Side-Chain Replacements in a Minibinder Against a Clostridial PemK/MazF Toxin

The target was a type II toxin-antitoxin system PemK/MazF family toxin from Clostridium.

Target sequence: MVTKYKDFDVIEDDRSFAWGEIWKVRDALVTLLPTDRVNVPRNIHPCRLIVITQNCEENNNKYFPVIRVAPLASDIKYQQKFDILLKKDIDATGIDKTCMIQMHLEQPMLKKDLFEKVGEVSEDKLYEIIALEADLIGLDLDGQTDNDEE

Starting binder sequence: SEGLPEVDWDLLAEPEAMIEYMRLYGELLREAMEARGMSEDDEGVSPTSNSAPSDDGPADPEKNAMRLEAMRRAFLAWLEAQ

Predicted structure:
């Protein structure tokens, strides 16, 4: 099911990718856990929205074909600790429905597989992404390590 | 369903091809949903594909079959347009 490209030249990408942009990707390329590891069929969709969670110069280096992303989901009533709420028309552009960023499912993606940019998250949501990135690795940006603060 | 080709995702590898495919899918999914009296909000995925999908709970086999058929029909339509 997963596409295999002929060689590394085919996956070079000279498009621009910025932190906080929301893109479409083929749904099957996105890992959803624990969903993908339970013996219950996953809902079938052709594509899924993701947000770019990486902010470094490699974003736009065509010889660096991988970028970190997190998937979006509309299951907001099941919002958990590492989910970031995105309210339609308030917290992002280009989305048709209030949804959430699943930061615990942050994962690598080939830049080439991001086929259509649809919008971007607000600056406030970028700061929430930073906070959750730090929390995921136990980093206290205010000078504290806090494995118990949850 | 029967007689519909499986989607060959290798042929849709270029972003422009995938964009056009998704447009065709959105049209065909909307038709299938209307035939069943379903709304776009019930699916969690818009035919325009700018909605995040819903994945809570076990998959609905009837909805999955509908989406899979629409995906295969869209692929056939995309092939015919090439």
């Amino acid at each position: 099911m997963v596409t295999k490209y002929k060689d590394f030249d085919v996956i070079e990408d000279d498009r621009s990718f910025a932190w906080g942009e929301i893109w479409k990707v083929r749904d099957a390329l996105v890992t959803l856990l624990p969903t993908d590891r339970v013996n219950v069929p996953r809902n079938i969709h052709p594509c899924r929205l993701i947000v770019i969670t990486q902010n470094c110069e490699e974003n736009n280096n065509k010889y660096f074909p991988v970028i970190r992303v997190a998937p979006l989901a509309s299951d907001i009533k099941y919002q958990q600790k590492f989910d970031i709420l995105l309210k339609k028309d308030i917290d992002a552009t280009g989305i048709d429905k209030t949804c959430m960023i699943q930061m615990h499912l942050e994962q690598p993606m080939l830049k080439k597989d991001l086929f259509e940019k649809v919008g971007e998250v607000s600056e406030d949501k970028l700061y929430e992404i930073i906070a959750l990135e730090a929390d995921l690795i136990g980093l206290d940006l205010d000078g504290q390590t806090d494995n118990d603060e949850e | 369903s029967e007689g519909l080709p499986e989607v060959d995702w290798d042929l849709l590898a270029e972003p422009e091809a995938m964009i056009e495919y998704m447009r065709l899918y959105g049209e065909l999914l909307r038709e299938a949903m209307e035939a069943r009296g379903m709304s776009e909000d019930d699916e969690g995925v818009s035919p325009t594909s700018n909605s995040a999908p819903s994945d809570d709970g076990p998959a609905d086999p009837e909805k999955n079959a509908m989406r899979l058929e629409a995906m295969r029909r869209a692929f056939l339509a995309w092939l015919e347009a090439q």

All structures and binding outcomes here are computed predictions, with no measurements behind them.

The first mutant carried the binder replacements M18->R and S51->T. M18, in helix 2, had rested against target F115, and loop residue S51 against target K97. The mutant was predicted to bind less strongly than the parent sequence, the best design so far, and was set aside. Both contacts survived and R18 gained a salt bridge to target D113, but the binder's E14 lost its bridge to target K112. The new charge pair may simply have displaced an existing one.

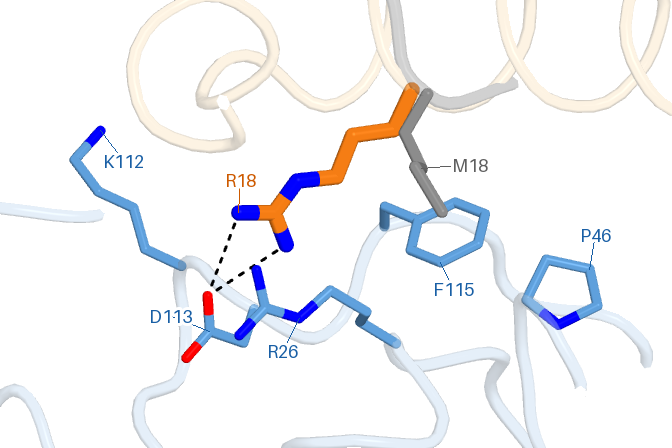
M18->R near target K112, D113 and F115, with the old side chain gray, the new one orange and target residues blue. Throughout, dashed lines are the polar contacts of just the one model drawn; a bond that most other predictions lack is treated as absent in the text.

Y21->G was combined with D41->T. Y21, in helix 2, had only grazed target P46, and loop residue D41 had no lasting contact. Predicted binding deteriorated sharply. Neither new residue engaged the target, and binder M71 lost contact with target P46. Glycine favors helices poorly and may have loosened the fold, although it was not tested alone.

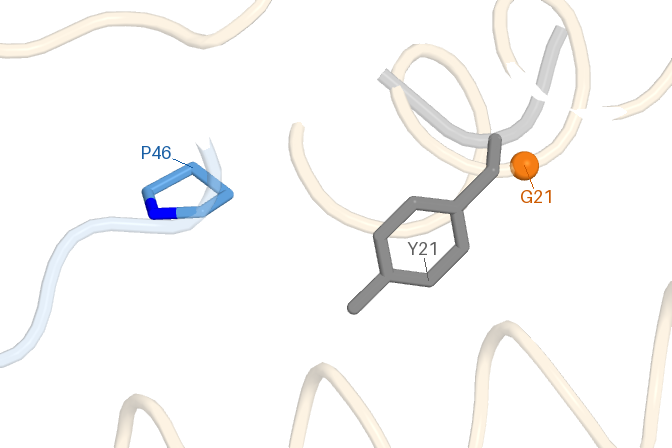
Y21->G beside target P46.

A52->F came with R67->Q. Loop residue A52 had nestled among target L72, A73, S74 and C99, while R67, in helix 3, hydrogen-bonded to target N43 and the I44 backbone. The modelled complex appeared about as stable as before, and the parent sequence was kept. F52 lay against target R48 and L49 instead, Q67 kept the I44 bond, and binder P53 lost its backbone pairing with target S74. The loop apparently accommodated the ring by shifting, without net benefit.

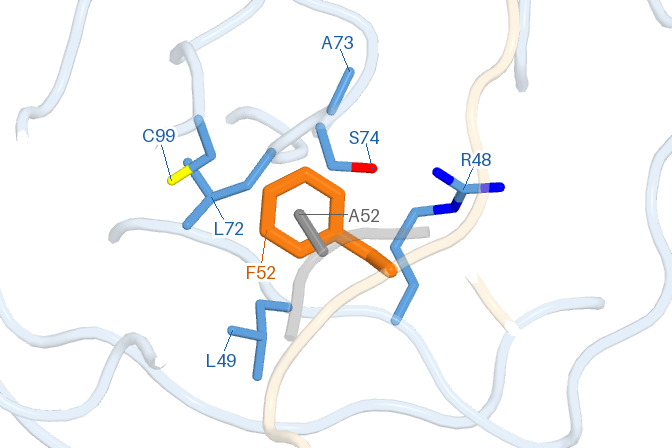
A52->F among target R48, L49, L72, A73, S74 and C99.

D10->N altered a helix 1 residue that had brushed target T3 and K4. This mutant was expected to bind about as strongly as the parent sequence and was not adopted. N10 hydrogen-bonded to the target K4 backbone, but a bond at this exposed edge probably offered little over one to water.

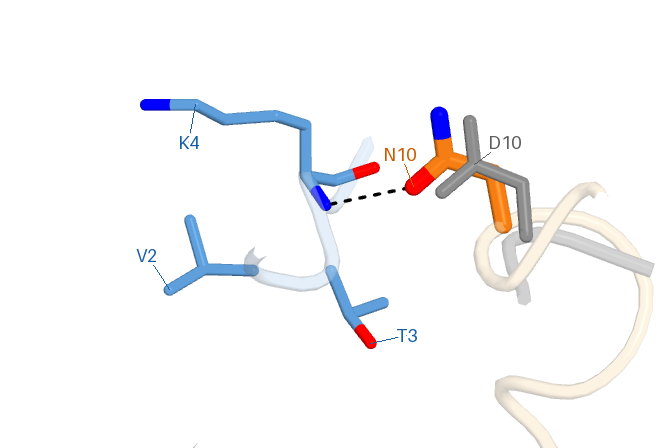
D10->N near target V2, T3 and K4.

R67->A removed the side chain that had bonded to target N43 and I44 and leaned on H45. Predicted binding improved, and this mutant became the parent sequence. A67 packed against target I44, while the backbones of binder S49 and S54 gained hydrogen bonds to target K24 and H45. The arginine's polar contacts were evidently dispensable, and a nonpolar residue may have suited the neighboring isoleucine better.

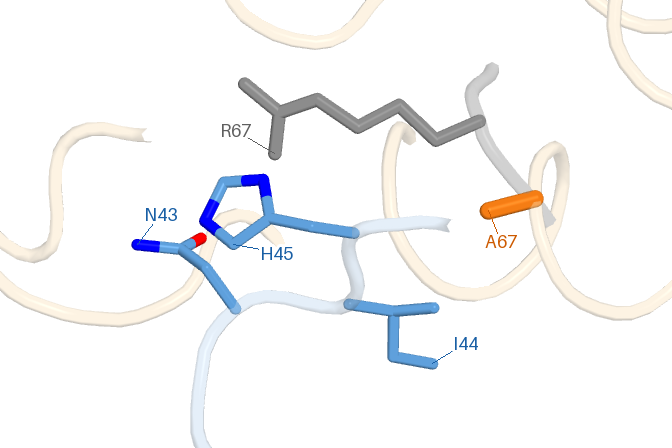
R67->A beside target N43, I44 and H45.

The next mutant combined Y25->W, E43->R, P53->H and S54->Q. Y25, in helix 2, had contacted target P46, and loop residue E43 had skimmed target K97. P53 and S54 had both bonded through their backbones to target S74. The complex was predicted to be far less stable than that of the parent sequence. No reliable binding arrangement emerged, so new contacts could not be assigned. Larger side chains may have disrupted the close fit of the loop at S74.

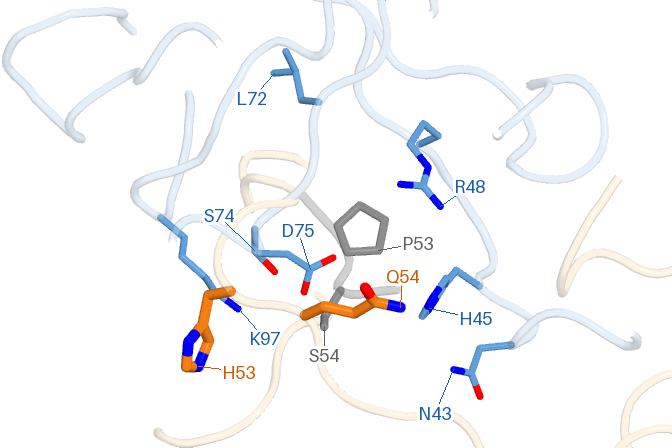
P53->H and S54->Q, laid onto the earlier design's pose, near target H45, R48, S74 and D75.

S39->T changed a loop residue with no persistent target contact. The mutant was computed to bind about as well as the parent sequence, which was retained. T39 also stayed clear of the target, consistent with a tolerant position.

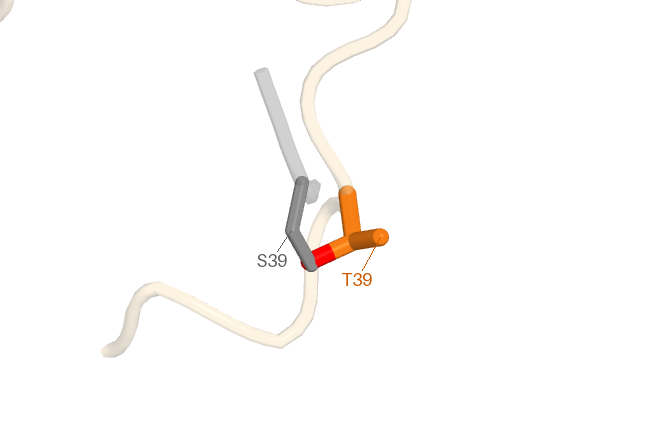
S39->T, with no target residue close enough to be drawn.

S39->T was then tried with L24->F, D41->E and A67->F. Of the old residues, only A67 had touched the target, at I44. Predicted binding improved, and all four replacements passed into the parent sequence. F67 spread across target I44, H45 and P46, while the other three remained out of contact. Broader nonpolar coverage of this target loop is a plausible explanation, although effects of the other replacements on the binder's fold cannot be excluded.

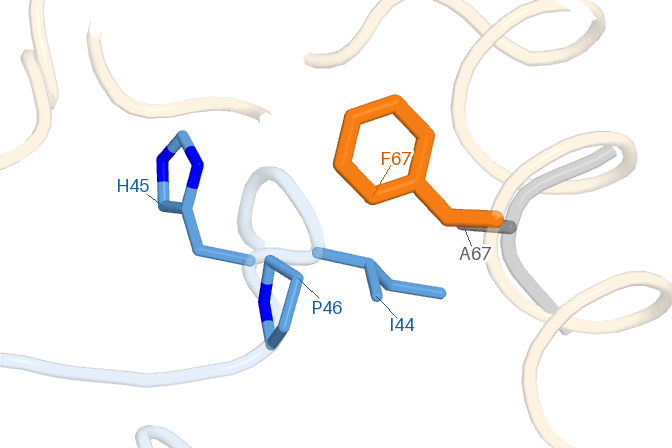
A67->F against target I44, H45 and P46.

E43->V and S49->G both lay in the binder's long loop. E43 had scarcely reached target K97, and the S49 backbone had bonded to target K24. The modelled complex appeared more stable, making this mutant the new parent sequence. V43 had no lasting contact, and G49 only brushed target K24, C47 and L49. However, binder T48 gained a hydrogen bond to target D96, and binder W9 and M18 settled onto target P46. Glycine's flexibility may have let the neighboring segments seat better.

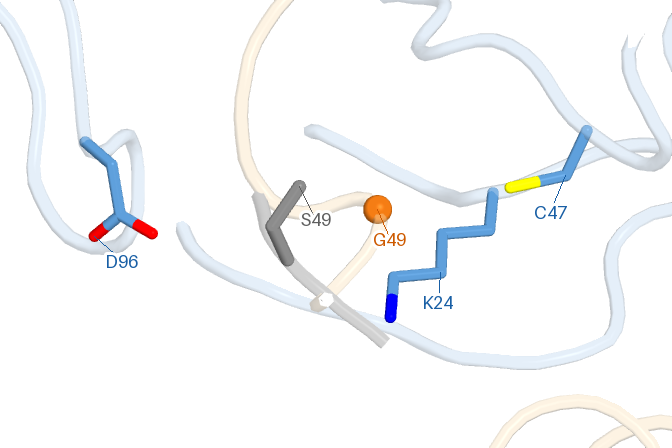
S49->G near target K24, C47 and D96.

G3->N, G49->S, P53->A and F67->Y were introduced together. G3 had been free of the target and G49 nearly so. P53 had lain on target R48 and paired with the S74 backbone, and F67 now rested on target N43 and H45. The mutant was predicted to bind far less strongly than the parent sequence. S49 bonded to target D96 as binder T48 lost that bond, A53 moved to target H45 without the S74 pairing, and Y67 touched only target I44. A displaced loop probably contributed to the loss.

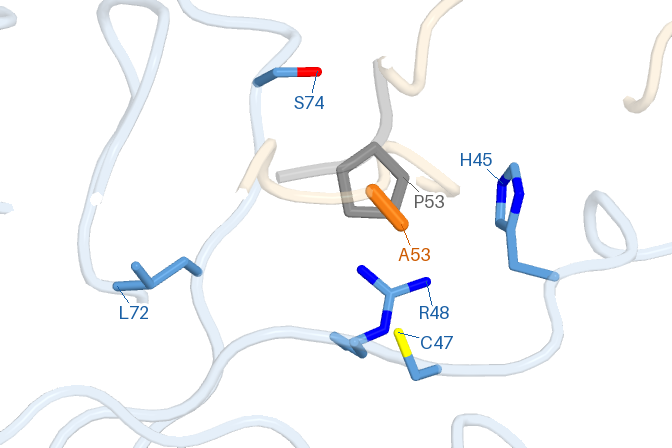
P53->A near target H45, R48, L72 and S74.

G49->S and P53->A recurred with Y25->M and V45->L, at positions that had contacted target P46 and H45, respectively. Predicted binding deteriorated relative to the parent sequence. M25 and L45 kept those partners, and this time A53 preserved the S74 pairing, but binder W9 and M18 left target P46. Proline was thus not essential for the pairing, although G49 and P53 together may have helped position the binder.

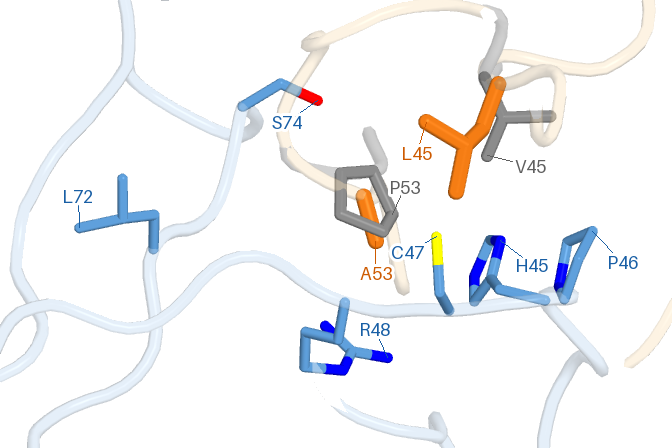
P53->A and V45->L near target H45, P46, R48 and S74.

M18->W enlarged the helix 2 residue that lay against target P46 and F115. The complex was predicted to be much less stable than that of the parent sequence. W18 kept both partners and reached target R26, but binder W9 lost target P46 and contacts shifted around binder S54 and D55. Since the mutant containing R18 had also fared worse, this site probably suited methionine's flexible, nonpolar chain better than a larger group.

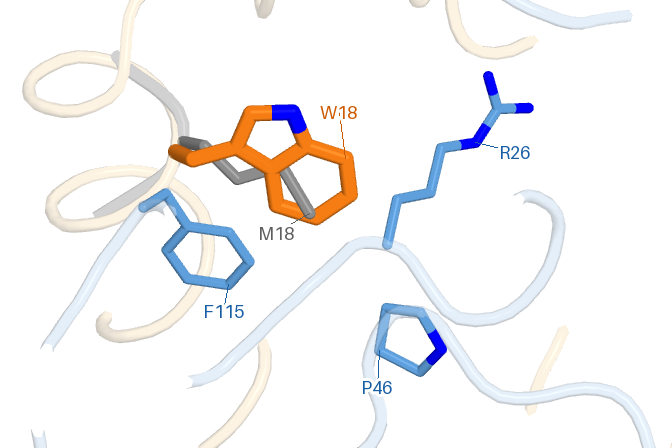
M18->W among target R26, P46 and F115.

Another mutant carried I19->A, N50->P, A52->F and A59->P. I19, in helix 2, had packed against target F115 and E116. Among the loop residues, N50 had bonded to target K24 and D96, A52 to target S74, and A59 to the target P41 backbone. The mutant was expected to bind much more weakly than the parent sequence. A19 barely reached its partners, and all those hydrogen bonds vanished, although F52 made one to target K97. Proline has no backbone NH to donate, which may explain part of the loss; F52 had been tolerated in an earlier combination.

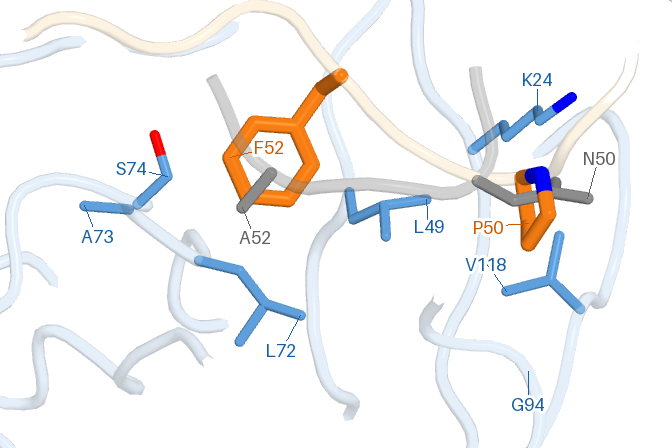
A52->F and N50->P near target K24, L49, L72, S74 and V118.

Y25->A, G49->D, N64->H and M71->I were tested as a set. Y25 had touched target P46, and G49 had made only glancing contacts. In helix 3, N64 had bonded to the target I44 backbone, and M71 had covered target I44, H45 and P46. Predicted binding fell steeply. A25 and I71 largely withdrew, H64 lost the hydrogen bond, and D49 sat close to target D96. Reduced packing and repulsion between the aspartates could both have contributed.

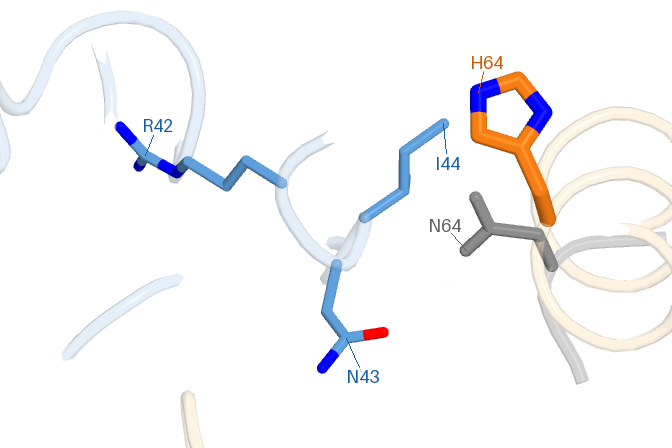
N64->H beside target R42, N43 and I44.

S46->A, S54->L and D55->E in the loop accompanied L68->P in helix 3. S46 had grazed target D96, S54 had bonded to target S74, D55 had bonded to target N43 and H45, and L68 had touched target I44. The modelled complex appeared far less stable than that of the parent sequence. L54 kept its backbone bond, but E55 lost H45, P68 lost contact, and binder N64 no longer bonded to target I44. Proline may have distorted helix 3, though its effect was not isolated.

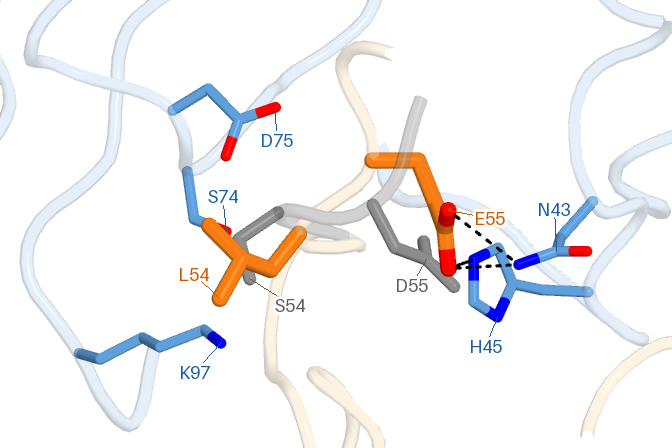
D55->E and S54->L near target N43, H45, S74 and D75.

M22->N and V45->Q made two nonpolar positions polar. M22, in helix 2, had packed against target P46, C47 and F115, and loop residue V45 against target H45. The mutant was predicted to bind less strongly than the parent sequence. Q45 hydrogen-bonded to H45, but N22 retained only F115, and binder W9 and M18 lost target P46. The new bond apparently did not repay the lost hydrophobic packing.

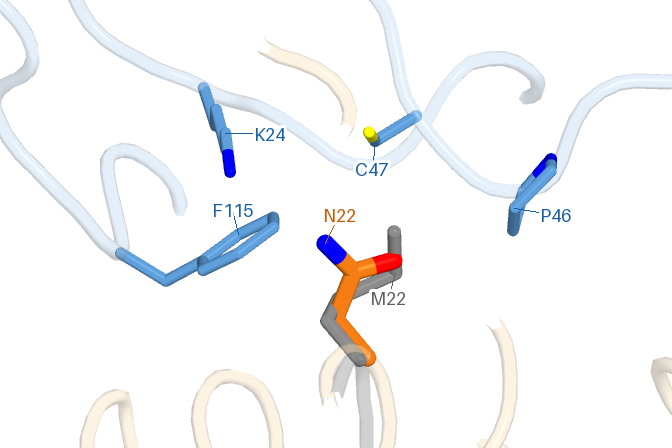
M22->N near target P46, C47 and F115.

The best design overall was therefore the mutant that introduced E43->V and S49->G, which also carried L24->F, S39->T, D41->E and, by way of alanine, R67->F. It was predicted to bind far better than the starting design, with a confidently modelled interface.

Final binder sequence: SEGLPEVDWDLLAEPEAMIEYMRFYGELLREAMEARGMTEEDVGVSPTGNSAPSDDGPADPEKNAMFLEAMRRAFLAWLEAQ

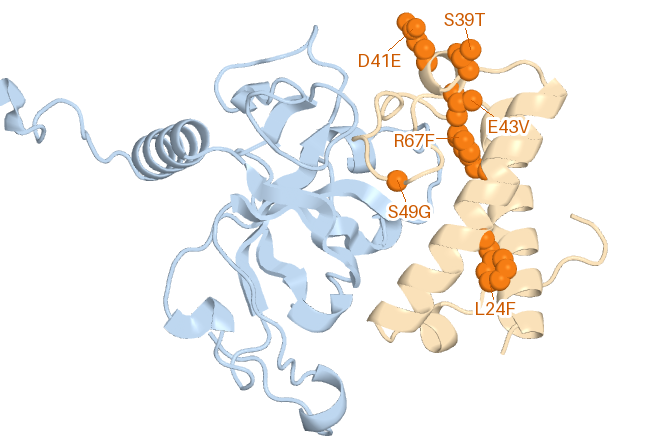
The final complex, with the target pale blue, the binder pale orange and side chains that differ from the start as orange spheres.

The predictions favored nonpolar coverage of target I44, H45, P46 and F115. Binder W9, M18, I19, M22 and Y25 supplied it from the first two helices, V45 from the loop, and F67, L68 and M71 from helix 3. The clearest preferences, each from a single replacement, were methionine over tryptophan at 18 and alanine over arginine at 67, where phenylalanine later served well in combination.

The predictions also favored a closely fitted binder loop, with glycine at 49, T48 and N50 bonding to target K24 and D96, and compact residues at 52 to 54 presenting their backbones to target S74. Binder D55 and N64 supplied short polar side chains for target N43, H45 and the I44 backbone, and A59 paired with target P41. Although they were tested only in combinations, the changes to avoid appeared to be proline at hydrogen-bonding or helical positions, glycine within helix 2, an acidic residue at 49 beside target D96, and polar or shortened side chains on the hydrophobic face.